Mutating a minibinder against an IS200/IS605 family transposase

The target is an IS200/IS605 family transposase from Acinetobacter.

Target sequence: MTAHPHCKYNLDFTLVLKTKDNKSFFDEAMLCRVKEIVKKLSSENDIELTGFDGHENHIKLNLLMHPNLTPSKFINTLKTVTSRHLRKEFPIQQSQFYYKERVIWDRGYCLVTSGDFGHTIDTYLNNEI

Starting binder sequence: GISDLPIIIIFDSKGNITLSVNGEVLTVKKLPKSKKARDALMDILIALIQMGGKLDDEEIDKLLSNFSDDEKKELKKVIKKFKKKLLKNLKQ

A model of the two together, with the target as the first chain:
Amino acid sequence: MTAHPHCKYNLDFTLVLKTKDNKSFFDEAMLCRVKEIVKKLSSENDIELTGFDGHENHIKLNLLMHPNLTPSKFINTLKTVTSRHLRKEFPIQQSQFYYKERVIWDRGYCLVTSGDFGHTIDTYLNNEI
Amino acid sequence: GISDLPIIIIFDSKGNITLSVNGEVLTVKKLPKSKKARDALMDILIALIQMGGKLDDEEIDKLLSNFSDDEKKELKKVIKKFKKKLLKNLKQ
């Protein structure tokens, strides 16, 4: 948002992204690569990655976002770039879980300000909301 | 302040949006139909949070200038509800 240069706060957010259809797609090697890609994208977009927690079917990111960032663009780029790299580097696992699919991420997301939202996050992960 | 205020934004697998400010849920039943509109909604809500609710109607209109009148109207309903809840909780 470039129309408002006087944003007052850098805020810490928790972003939760889950795999398409909640499949247990990620192994440790994949999560290592996702973390590396997320670190690089964060630094390129002036976002501080303050936490990364990887699981077989989702990731949780702690992000300190500057004002004037376009969070939707960051999330879209993250999904696109990680999907492309994992498809290239882990083709057997990609075809086993997502045959002929380029997208490995659920289309949604859960974004919260910092705090204990464990119940809300679990509800999101279980497709209950 | 804003840094103490728990806020939740969920875009779920079914295309629904759930918003909460300090535990007060604002449910959005009619979602923006396009991904572009949903992305704009999220970006504006984050900007509102980061600005402590200080994004006026003219600035919001500028941010939505590329949307149809119908989409603009629906997006503004959600944005104004969220802004009201945010400002209410920041006056404490």

Every structure and every effect on binding here is computed rather than measured, reflecting how a prediction judges the interface.

Q: Mutant 1 puts glutamate in place of Asp43 and phenylalanine in place of Leu55. Asp43, on the binder's first helix, touches target Thr70 and hydrogen-bonds to the side chain and backbone of target Ser72; loop residue Leu55 grazes target His4. What happens?

A: A large predicted loss. Glu43 touches target Met1 and Thr70 but loses both hydrogen bonds, while Phe55 rests against His4. The longer acid probably fits Ser72 poorly, though the two mutations cannot be separated.

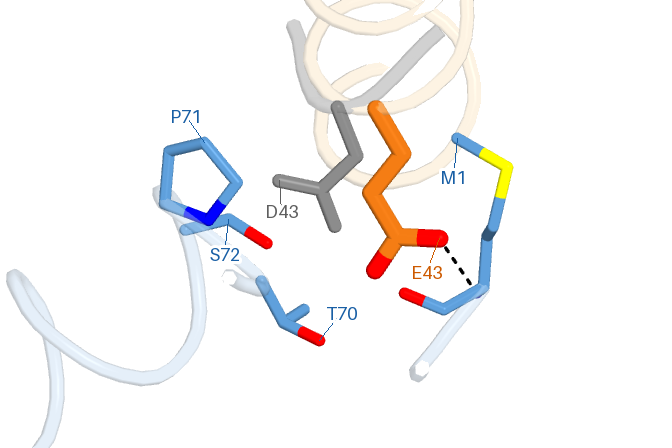
Glutamate in place of Asp43 near target Thr70 and Ser72, with the old side chain gray, the new one orange and target residues blue. Each close-up shows one of several predicted models, with close polar atoms joined by dashes; the description keeps to bonds found in a majority of the models.

Q: Mutant 2 has methionine in place of Ile10 and leucine in place of Asp39. Ile10, on the binder's first strand, lies against target Cys110, Tyr124 and Ile129; helix residue Asp39 touches target Ser72 and hydrogen-bonds to Asn76. How does it fare?

A: It is predicted to bind much more weakly than the start. Met10 keeps the same partners, but Leu39 retains only Ser72, and binder Lys35 also loses its bond to Asn76. Leaving that polar amide without these partners may be the cost.

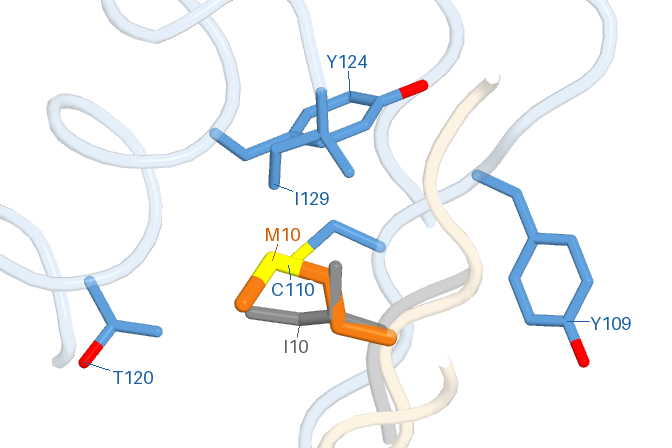
Methionine in place of Ile10 among target Cys110, Tyr124 and Ile129.

Q: Mutant 3 carries methionine in place of Asp12, glycine in place of Lys35 and tyrosine in place of Ile49. Strand residue Asp12 touches target Ile129; on the helix, Lys35 bonds to target Asn76 and Ile49 brushes target Tyr9 and Leu11. What follows?

A: The predicted effect is strongly negative. Met12 pairs with target Tyr109, Tyr49 meets target Leu11, Phe13 and Thr113, and Gly35 has no stable contact. The binder shifts, and its Ile8 replaces Ile7 in pairing with Thr113, suggesting a less favorable strand alignment.

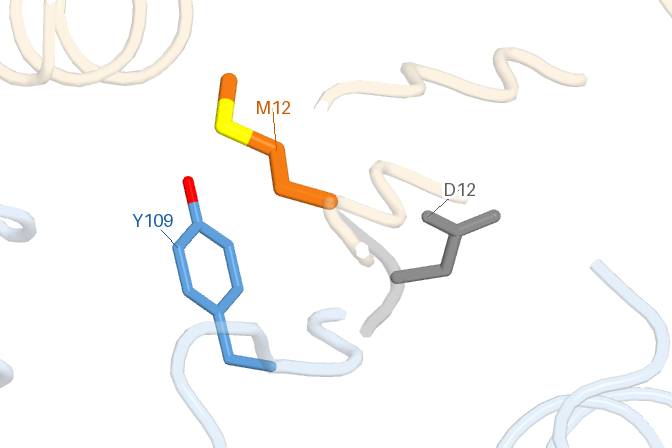
Methionine in place of Asp12 beside target Tyr109, with the old binder laid onto the new pose.

Q: Mutant 4 uses alanine in place of Ile2, glutamate in place of Asp39 and leucine in place of Ala47. Loop residue Ile2 covers target Tyr9 and Leu11, Asp39 meets target Ser72 and Asn76, and helix residue Ala47 has no regular partner. Which way does it go?

A: The result is a predicted loss. Glu39 keeps both partners and Leu47 reaches target Pro67, but Ala2 only grazes target Thr113, and binder Lys35 releases Asn76. Lost hydrophobic contact at position 2 may contribute.

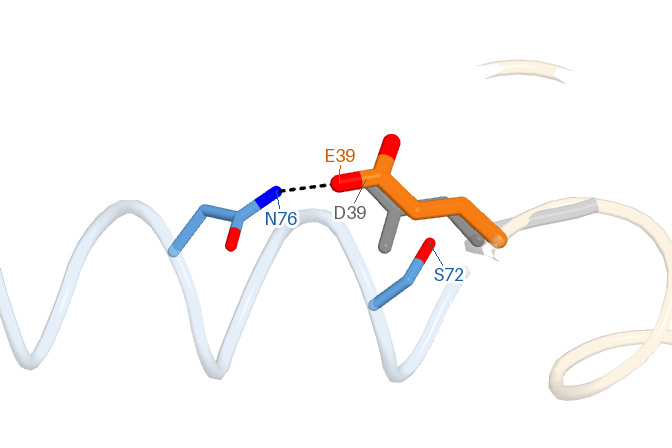
Glutamate in place of Asp39 beside target Ser72 and Asn76.

Q: Mutant 5 has methionine in place of Ile7, valine in place of Ile9 and tyrosine in place of Glu59. The isoleucines pair backbone to backbone with target Thr113 and Leu111, respectively; Glu59, on the second helix, hydrogen-bonds to target His4. What is the effect?

A: Predicted binding is much weaker. The strand pairing survives, but Tyr59 leaves His4 for target Met1 and Ala3, and binder Met42 loses target Ser72. These modest changes do not clearly explain so large a drop.

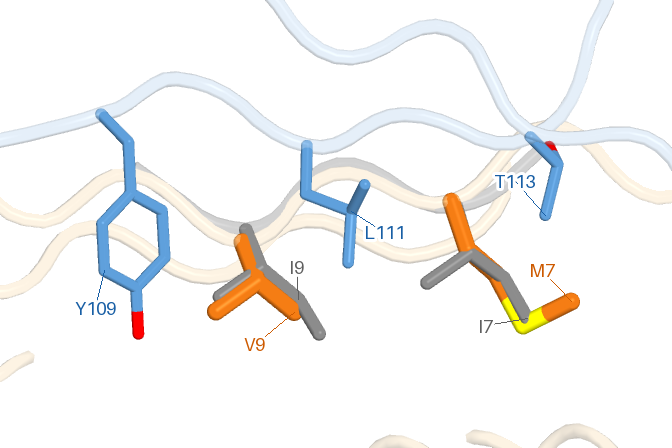
Methionine in place of Ile7 and valine in place of Ile9 along target Tyr109, Leu111 and Thr113.

Q: Mutant 6 puts leucine in place of Ile9 and methionine in place of Phe11. Ile9 holds target Leu111 through the backbone; Phe11, on the same strand, pairs with target Tyr109 and also touches Arg107 and Gly108. How does it compare?

A: A predicted gain makes it the running best, and both mutations carry forward. Both backbone pairings remain, Leu9 adds packing against Leu111, and Met11 gives up Arg107. Leucine branches farther from the backbone than isoleucine and may fit this hydrophobic neighbor better, though either mutation could be responsible.

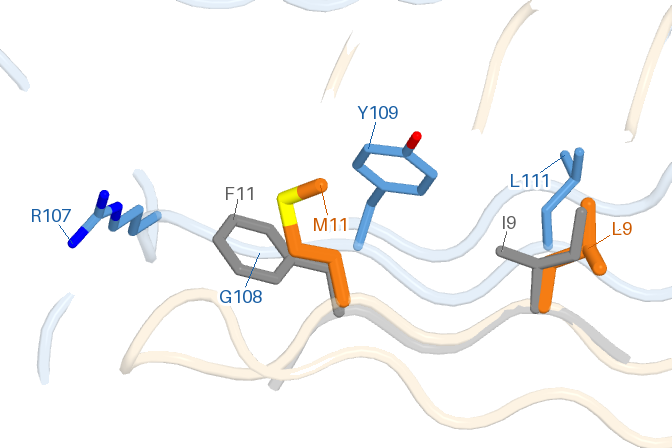
Leucine in place of Ile9 and methionine in place of Phe11 beside target Arg107, Gly108, Tyr109 and Leu111.

Q: Mutant 7 adds threonine in place of Asp12, tyrosine in place of Met42 and valine in place of Asp43. Asp12 now only skims the target, helix residue Met42 leans on target Tyr109, and Asp43 bonds to target Ser72. What happens?

A: The predicted loss is large, and the binder cannot be placed reliably, so its new contacts are unknown. Valine's side chain cannot hydrogen-bond to Ser72 and tyrosine adds bulk; either might disrupt the fit.

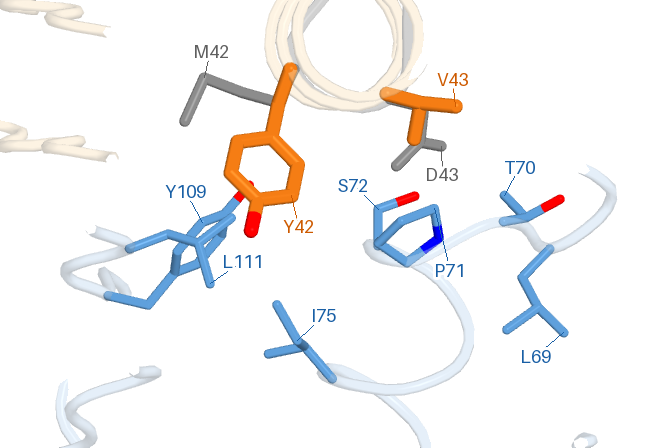
Valine in place of Asp43 and tyrosine in place of Met42, laid onto the earlier pose near target Pro71, Ser72 and Tyr109.

Q: Mutant 8 has threonine in place of Ser3 and valine in place of both Ile7 and Ile46. Loop residue Ser3 bonds through its backbone to target Ser114, Ile7 pairs with target Thr113, and helix residue Ile46 touches target Pro71 and Leu111. What results?

A: Predicted binding is about the same, so the running best stays. Thr3 loses the bond, Val7 keeps every contact, and Val46 touches target Phe13 and Pro71. Valine probably preserves enough of isoleucine's branched, hydrophobic character.

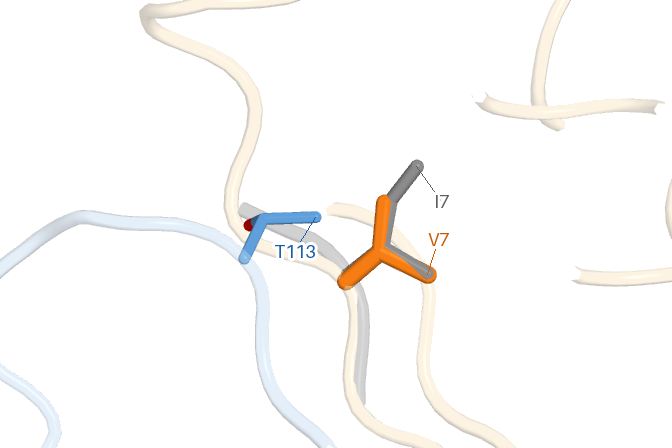
Valine in place of Ile7 beside target Thr113.

Q: Mutant 9 carries phenylalanine in place of Leu5, glycine in place of Ile8 and isoleucine in place of Ser13. Loop residues Leu5 and Ser13 hydrogen-bond to target Thr113 and Asp106, respectively; strand residue Ile8 nestles against target Val112, Phe117 and Thr120. How does it fare?

A: It is predicted to bind more weakly. Phe5 and Gly8 make only glancing contacts, and Ile13 touches Asp106 without bonding. Glycine removes hydrophobic packing and tends to loosen strands, a plausible cause alongside the lost bonds.

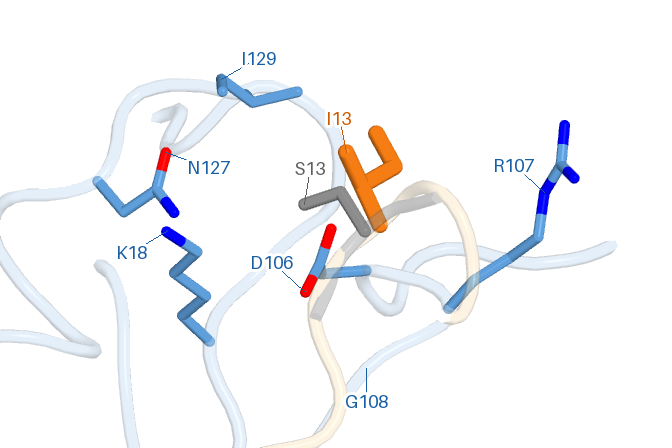
Isoleucine in place of Ser13 near target Asp106, Arg107 and Asn127.

Q: Mutant 10 has valine in place of Ile8, which touches target Val112, Phe117 and Thr120, and tyrosine in place of Ser13, which bonds to target Asp106. What is the effect?

A: The predicted effect is roughly neutral, and neither mutation is kept. Val8 holds the same partners, while Tyr13 only skims the surface. This suggests that the Asp106 bond is dispensable and that a smaller hydrophobic side chain suffices at position 8.

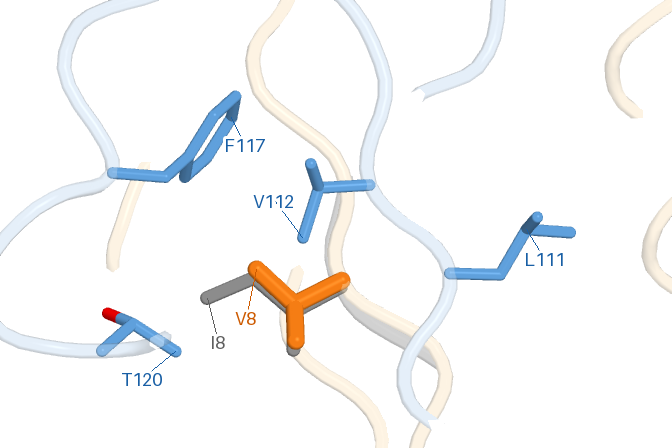
Valine in place of Ile8 among target Val112, Phe117 and Thr120.

Q: Mutant 11 puts glutamine in place of Asp39 and threonine in place of Asp43. Both acids touch target Ser72, and Asp43 also bonds to it and meets target Thr70 and Pro71. What follows?

A: A large predicted loss. Both new side chains hardly reach the target, the Ser72 bonds vanish, and binder Lys35 loses target Asn76. Polarity alone seems insufficient; aspartate's short reach and charged hydrogen-bond acceptors may both matter.

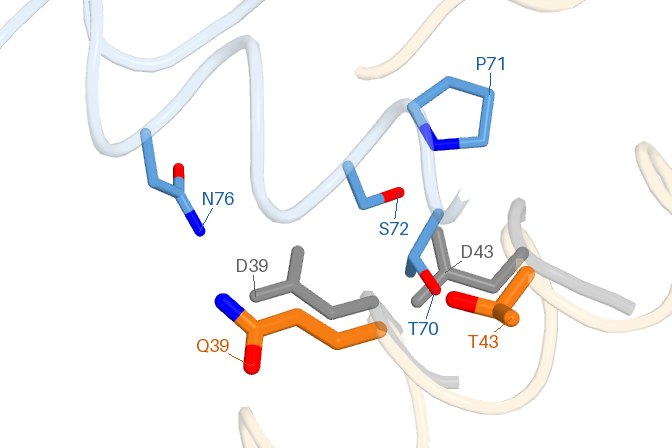
Threonine in place of Asp43 and glutamine in place of Asp39 near target Thr70, Ser72 and Asn76.

Q: Mutant 12 has isoleucine in place of Leu9, which lies against target Leu111, and histidine in place of Ile49, which now touches target Phe13. Which way does it go?

A: The predicted effect is negative. Ile9 keeps its backbone pairing but packs against target Tyr109 instead, and His49 meets target Leu11. This fits a preference for leucine at position 9, although a polar histidine among hydrophobic neighbors could also explain it.

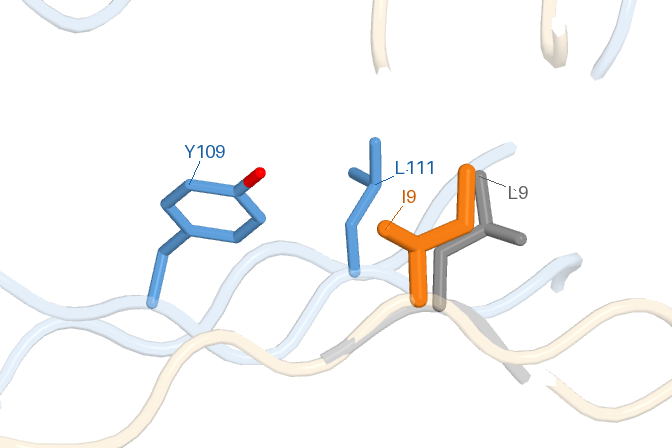
Isoleucine in place of Leu9 beside target Tyr109 and Leu111.

Q: Mutant 13 uses tyrosine in place of Ile10 and lysine in place of Asp43. Ile10 sits against target Cys110, Tyr124 and Ile129, and Asp43 bonds to target Ser72. What happens?

A: It is predicted to bind far more weakly, with no trustworthy arrangement from which to read contacts. Lysine's long, positive side chain cannot accept hydrogen bonds as aspartate does, and tyrosine may crowd the space around position 10.

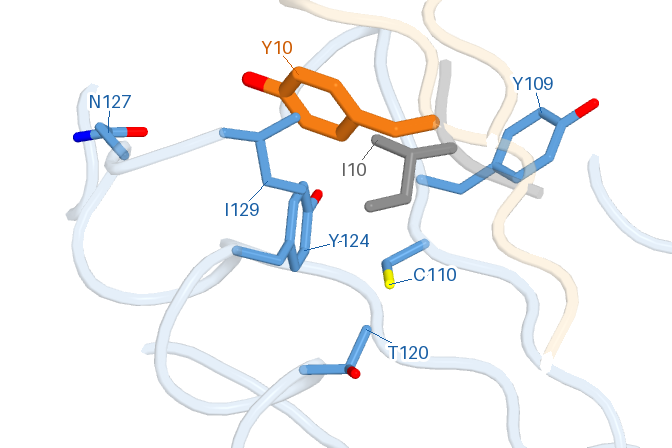
Tyrosine in place of Ile10 near target Cys110, Tyr124 and Ile129.

Q: Mutant 14 carries glycine in place of Ser13, tyrosine in place of Met42 and valine in place of Ile46. On the target, Ser13 bonds to Asp106, Met42 touches Tyr109, and Ile46 meets Pro71 and Leu111. How does it compare?

A: The predicted effect is strongly negative. Gly13 loses the bond, Tyr42 touches Tyr109 and Leu111, and Val46 keeps only Pro71. Because Val46 and loss of that bond are tolerated in other mutants, suspicion falls on tyrosine's bulk, though glycine's flexibility may contribute.

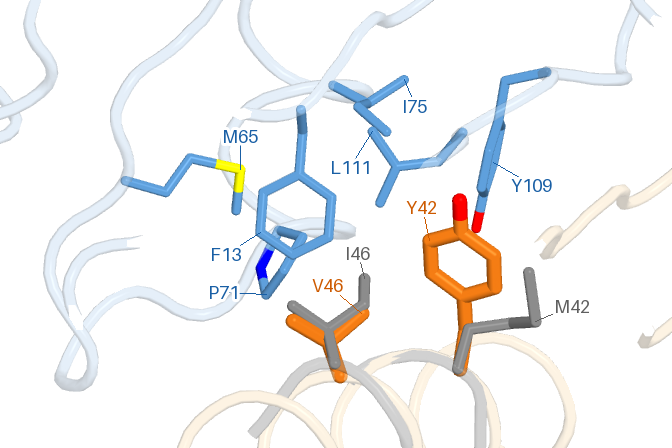
Valine in place of Ile46 and tyrosine in place of Met42 near target Pro71, Tyr109 and Leu111.

Q: Mutant 15 has arginine in place of Pro6 and leucine in place of both Ala47 and Gln50. Loop residue Pro6 touches target Phe117; on the helix, Ala47 has no regular partner, while Gln50 touches target Phe13 and bonds to the backbone of target Met65. What results?

A: It is predicted to bind more tightly and becomes the running best. Arg6 keeps Phe117 and bonds to the backbone of target Asp116. Leu47 reaches target Pro67, and Leu50 lies against target Leu11, Met65, His66 and Pro67 while pairing with the backbone of Tyr9. Fuller coverage of this largely hydrophobic patch probably helps, but no mutation is isolated, and Leu47 also appears in mutant 4's predicted loss.

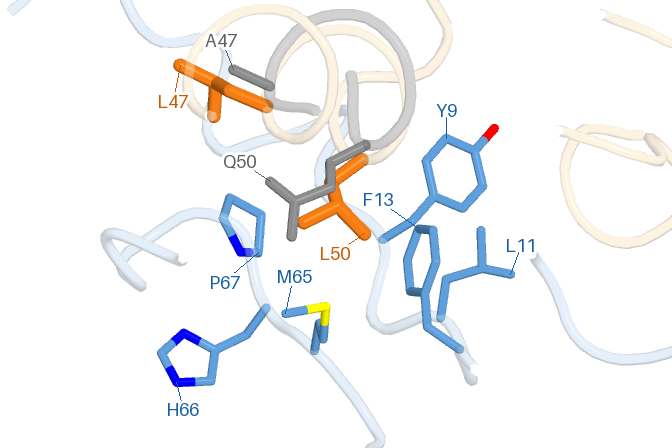
Leucine in place of both Gln50 and Ala47 near target Leu11, Met65, His66 and Pro67.

Q: Mutant 16 puts histidine in place of Ser3, isoleucine in place of Thr18 and proline in place of Leu31. Ser3 now grazes target Leu11; Thr18, on the second strand, and loop residue Leu31 have no lasting target contact. What is the effect?

A: Predicted binding hardly changes, and the running best stands. His3 meets target Tyr9 and Leu11, Ile18 reaches target Ile129, and Pro31 stays clear. These extra contacts may be too peripheral to matter.

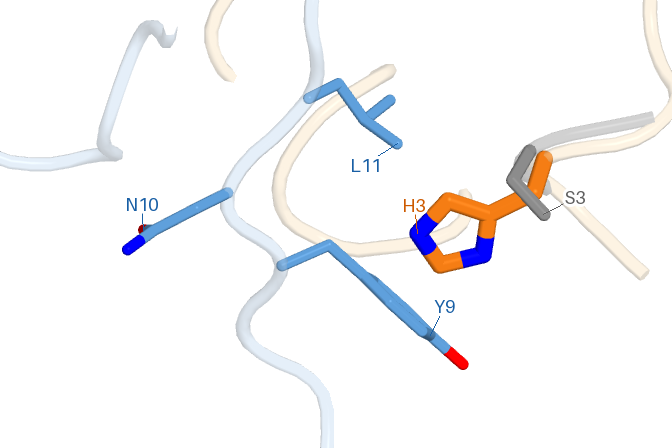
Histidine in place of Ser3 beside target Tyr9, Asn10 and Leu11.

The best design overall is mutant 15, which differs from the start by Arg6, Leu9, Met11, Leu47 and Leu50: GISDLRIILIMDSKGNITLSVNGEVLTVKKLPKSKKARDALMDILILLILMGGKLDDEEIDKLLSNFSDDEKKELKKVIKKFKKKLLKNLKQ

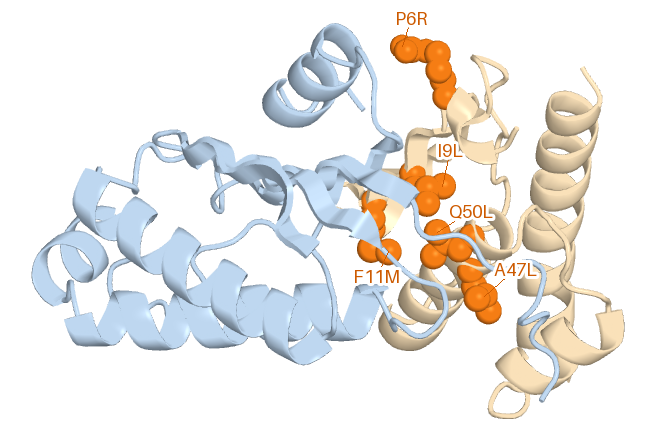
The final complex, with the target pale blue, the binder pale orange and side chains that differ from the start as orange spheres.

The predictions favor a binder strand whose positions 7, 9 and 11 pair with target Thr113, Leu111 and Tyr109. Its preferred side chains are hydrophobic: isoleucine or valine at 7 and 8, isoleucine at 10, and leucine at 9 together with methionine at 11.

On the binder's helix, they favor Asp43 bonded to target Ser72, with Asp39 and Lys35 near target Asn76. Methionine suits position 42, and isoleucine or valine suits 46. Leucines at 47 and 50 cover the patch around target Pro67 and bring a predicted gain in company with Arg6.

The predictions argue most consistently against replacing Asp43, since every replacement comes with a large predicted loss, though always alongside other mutations. With the same caveat, they disfavor replacing Ile10 or Asp39, glycine at 8 or 35, tyrosine at 42, and tyrosine or histidine at 49.